The starting design was a 91-residue helical minibinder set against a DNA primase from Alphaproteobacteria.

Target sequence: MTQSCASTLTRSLLGPDIFGAVNAAALPRLETLCRTWAPGGVTRGAEYLALNPTRNDRSIGSFCVNLRTGRWADFATGDAGGDPIALYAYLHGLKQIDAARRLALELGVAT

Starting binder: SEEERPLRGLSRADRERMRDVIQEMLKELEEERERMRREGGSDEDIREAEELMRRLRELLRLLEEGKITKAKLREFRRVIKEYVEFFERVQ

Every structure and binding effect described here was computed, not measured.

The binder lay across the target's strands and adjoining loops. On helix 1, R17 formed a salt bridge with target E47, M18 and V21 met target F75, and E24 and E28 covered the target stretch from R44 to E47. On helix 3, F76 and R77 also reached target F75, I80 and K81 rested on the target's S59–G61 loop, and Y83, V84 and F87 lay over target V42, R44 and L49.

## Trial 1: K81→E

K81→E, on helix 3, was predicted to diminish binding. Lysine had rested against target S59. Glutamate hydrogen-bonded to that serine, but binder R77 lost its contact with target G61. A negative charge may have suited this site poorly.

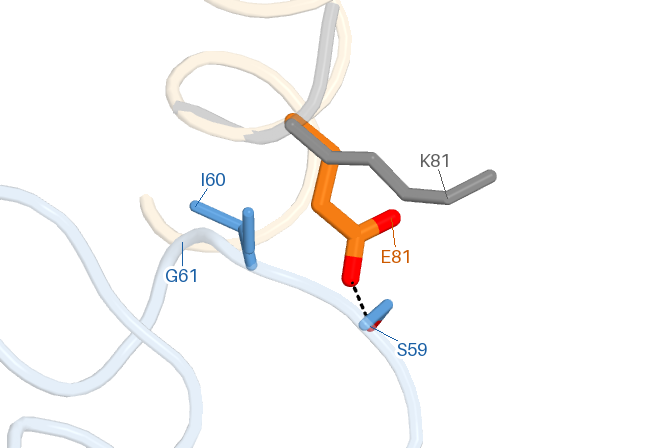
K81→E, with the old side chain in gray, the new one in orange, and target S59, I60 and G61 in blue. Throughout, dashed lines are the polar contacts of just the one model drawn; the text follows the consensus of the predictions, so the two can differ.

## Trial 2: F76→V

With F76→V on helix 3, predicted affinity was essentially unchanged, and the parent sequence stayed. Phenylalanine had packed against target F75, which valine only grazed. Binder I80 gained contacts with target L49 and F75, perhaps making up for the missing ring.

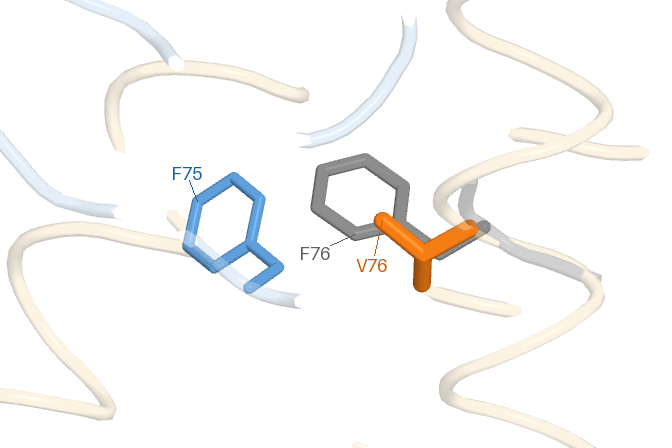
F76→V beside target F75.

## Trial 3: R17→M

R17→M, on helix 1, was predicted to be harmless but was not kept. Methionine gave up the salt bridge to target E47 and the backbone hydrogen bonds to target C64 and R71, while packing more broadly, including against target A73 and F75. Arginine's polar bonds therefore seemed replaceable.

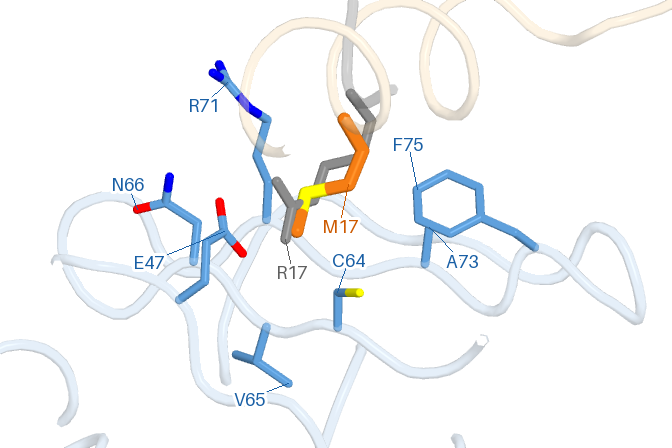
R17→M among target E47, C64, R71, A73 and F75.

## Trial 4: F87→R

F87→R, late in helix 3, scored far below the parent sequence. The ring had lain against target R44, and the variant could not be placed reliably on the target. Repulsion between the arginines and loss of the flat aromatic surface were plausible causes.

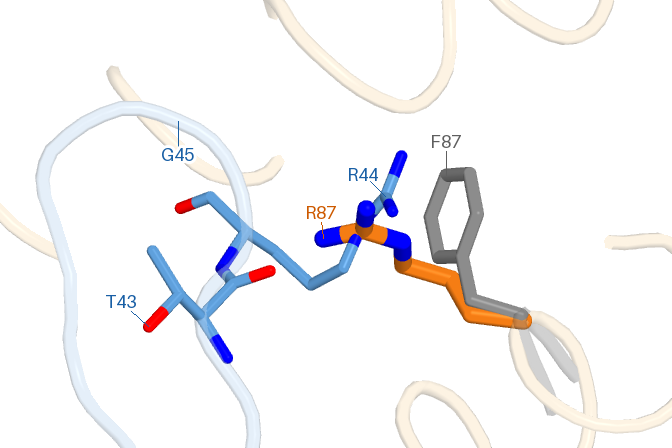
F87→R, overlaid on the parent's pose, near target T43, R44 and G45.

## Trial 5: E28→Q

E28→Q, on helix 1, was predicted to boost binding and entered the parent sequence. Both side chains packed against target R44 and G45, so the contacts did not explain the gain. Despite the nearby arginine, a negative charge seemed unnecessary here.

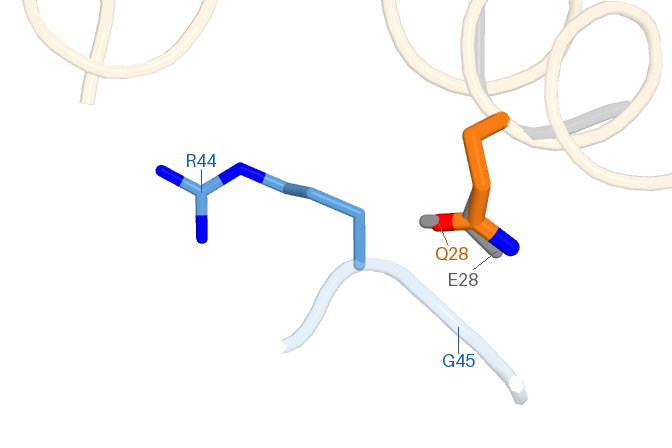
E28→Q next to target R44 and G45.

## Trial 6: E24→W

After E24→W on helix 1, predicted affinity decreased sharply. Glutamate had fitted against target G45, A46 and E47, hydrogen-bonding to the A46 backbone. The variant had no dependable binding position, possibly because the bulky indole could neither fit this turn nor replace that bond.

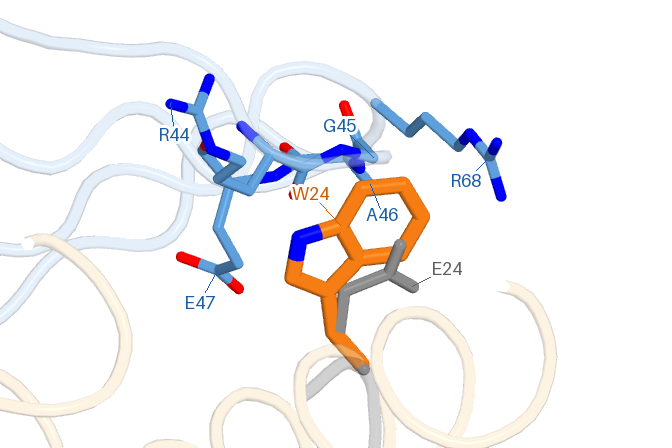
E24→W, superimposed on the parent's pose, with target R44 through E47 and R68.

## Trial 7: R17→A

R17→A scored above the parent sequence and was carried forward. Alanine shed arginine's polar bonds and touched only target R71. Binder R77 lost its hydrogen bond to target F75, but binder E16 gained a salt bridge to target R71, and binder D14 and M18 reached target A80 and G78, respectively. A small side chain may have let this part of helix 1 settle better.

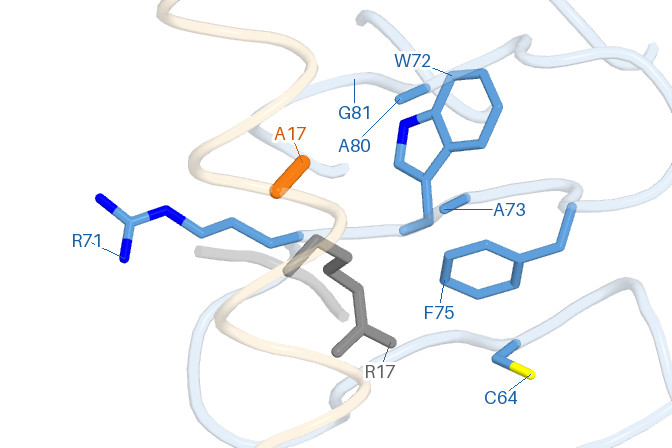
R17→A facing target C64, R71, F75 and A80.

## Trial 8: I80→V

I80→V, on helix 3, was predicted to be harmful. In the parent sequence, isoleucine touched target G61 and F75, whereas valine reached only G61. Binder D20 also lost a salt bridge to target R71. The extra carbon probably helped fill the space beside the target's ring.

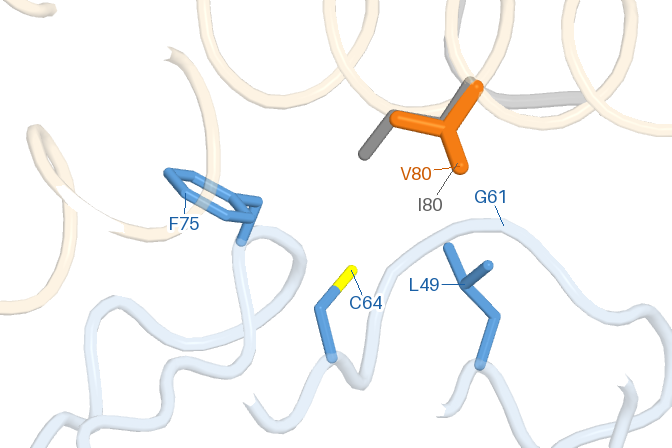
I80→V amid target L49, G61, C64 and F75.

## Trial 9: A17→Q

A17→Q decreased predicted affinity. Where alanine had only touched target R71, glutamine hydrogen-bonded to target E47 and the backbone of C64 and R71. However, binder D14 and M18 lost their newly gained contacts, and binder D20 lost a hydrogen bond to target N66. The longer side chain apparently made its bonds at its neighbors' expense.

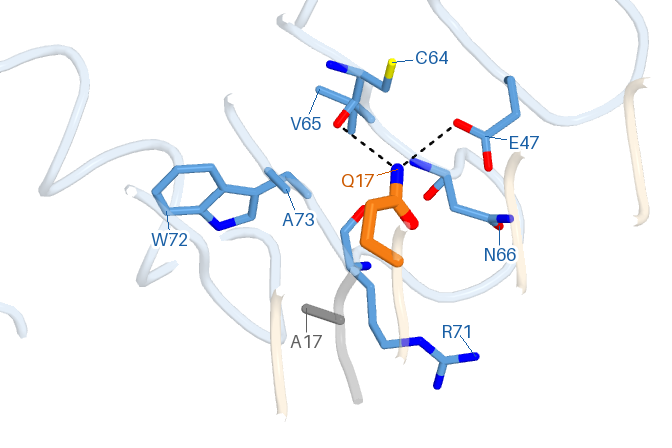
A17→Q with target E47, C64, N66 and R71.

## Trial 10: M25→Y

M25→Y, on helix 1, scored below the parent sequence. Methionine had contacted target E47 and C64, and tyrosine kept only E47. Binder D20 lost its hydrogen bond to target N66 and came near the like-charged E47, suggesting that the rigid ring shifted the helix.

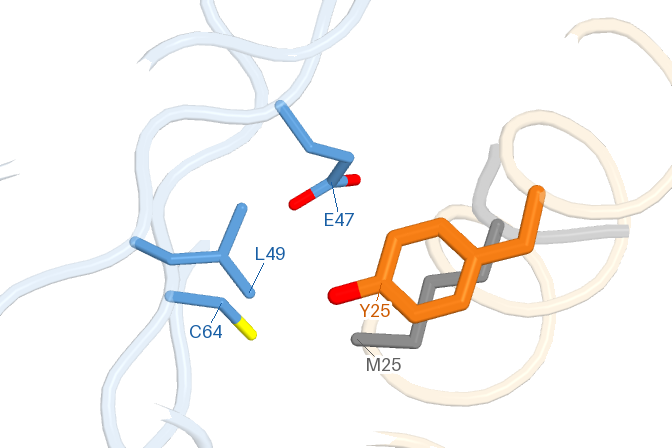
M25→Y near target E47, L49 and C64.

## Trial 11: L10→F

The loop mutation L10→F was predicted to diminish binding. Leucine and phenylalanine each only brushed target G78, and no other contacts changed, which left the result unexplained.

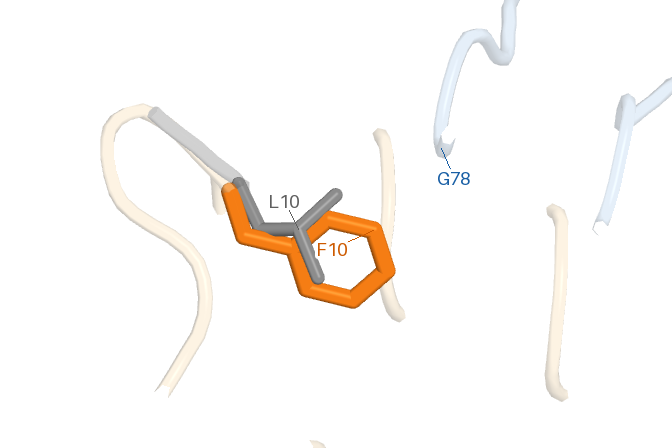
L10→F beside target G78.

## Trial 12: D20→E

With D20→E on helix 1, predicted affinity increased, and the variant became the parent sequence. Glutamate kept aspartate's hydrogen bonds to target N66 and T69 and its salt bridge to target R71, although it approached the negative target E47. Its extra reach may have eased the helix's fit: binder A13, D14 and E24 made new contacts with target A80, G78 and G45, respectively, while some other packing was lost.

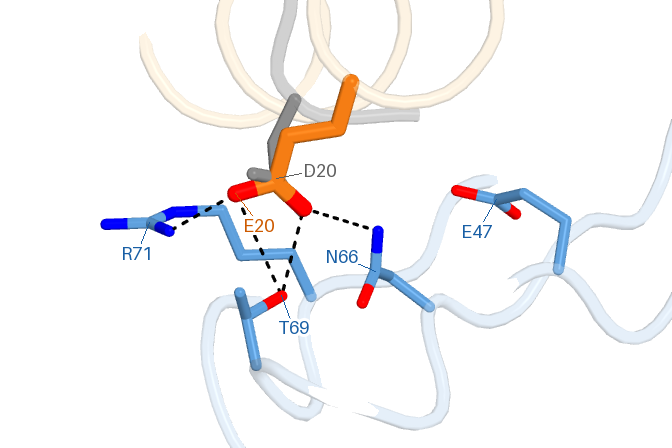
D20→E among target E47, N66, T69 and R71.

## Trial 13: A17→Q alongside E20

A17→Q, repeated in the new parent sequence, was predicted to be very harmful. Alanine now lay against target F75, while glutamine met only target R71, without its earlier hydrogen bonds. Binder A13 and D14 lost hold of target A80 and G78, again suggesting too little room at position 17.

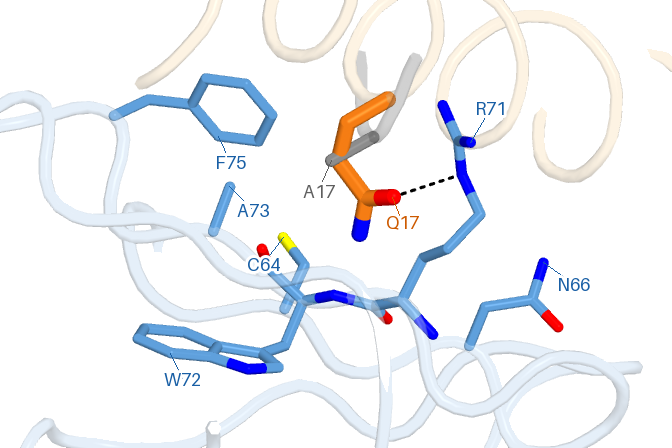
A17→Q near target C64, N66, R71 and F75.

## Trial 14: E16→I

E16→I, on helix 1, scored about level with the parent sequence and was not adopted. Glutamate by now only skimmed target R71. Isoleucine packed against it, but binder E20 lost packing with target T69 and R71, so the changes may have cancelled out.

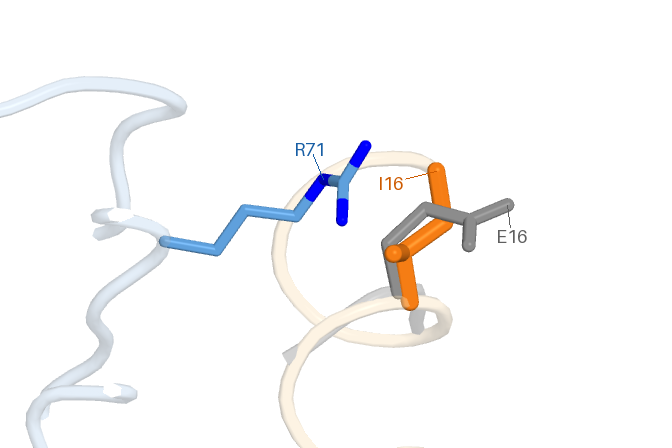
E16→I next to target R71.

## Trial 15: K81→S

K81→S left predicted affinity about the same, and lysine stayed. It had made only glancing contact with target I60 and G61, whereas serine hydrogen-bonded to the I60 backbone. Neither length nor positive charge seemed essential here.

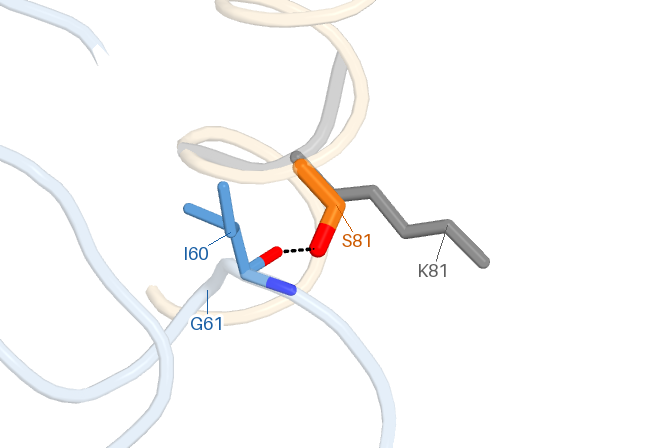
K81→S beside target I60 and G61.

## Trial 16: Q28→R

Q28→R was predicted to diminish binding greatly. Glutamine had rested on target R44 and G45, but arginine scarcely reached G45, and binder A13, D14 and E20 lost contacts farther along the helix. Repulsion from target R44, or the added length, may have displaced helix 1.

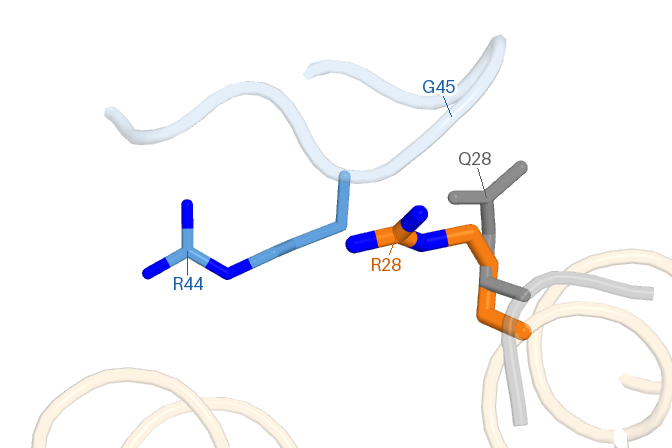
Q28→R facing target R44 and G45.

## The final design and what the target favors

The best design carried E28→Q, R17→A and D20→E. It scored far above the start in predicted binding, with a confidently modelled interface.

Final binder: SEEERPLRGLSRADREAMREVIQEMLKQLEEERERMRREGGSDEDIREAEELMRRLRELLRLLEEGKITKAKLREFRRVIKEYVEFFERVQ

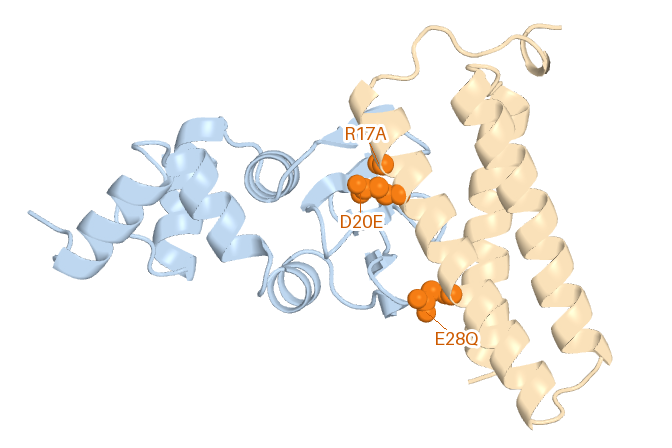
The final complex, with the target in pale blue, the binder in pale orange and the mutated side chains as orange spheres.

The predictions favored a largely hydrophobic center, with binder A17, M18, V21, L73, F76 and R77 gathered around target F75. Position 17 did best when small, even though longer side chains made more contacts of their own. Nearby, isoleucine was preferred to valine at binder position 80 and methionine to tyrosine at 25, while 76 tolerated valine.

Around that center, the predictions favored glutamate at binder position 20 for target N66, T69 and R71, and glutamate at 24 for the target A46 backbone. Against target R44, they favored neutral glutamine at binder position 28 and phenylalanine at 87. At the binder's edges, 16 accepted isoleucine and 81 accepted serine, but glutamate at 81 and phenylalanine at 10 were disfavored. The changes they argued against most strongly were arginine facing target R44, tryptophan at binder position 24, and glutamine in place of the binder's small A17.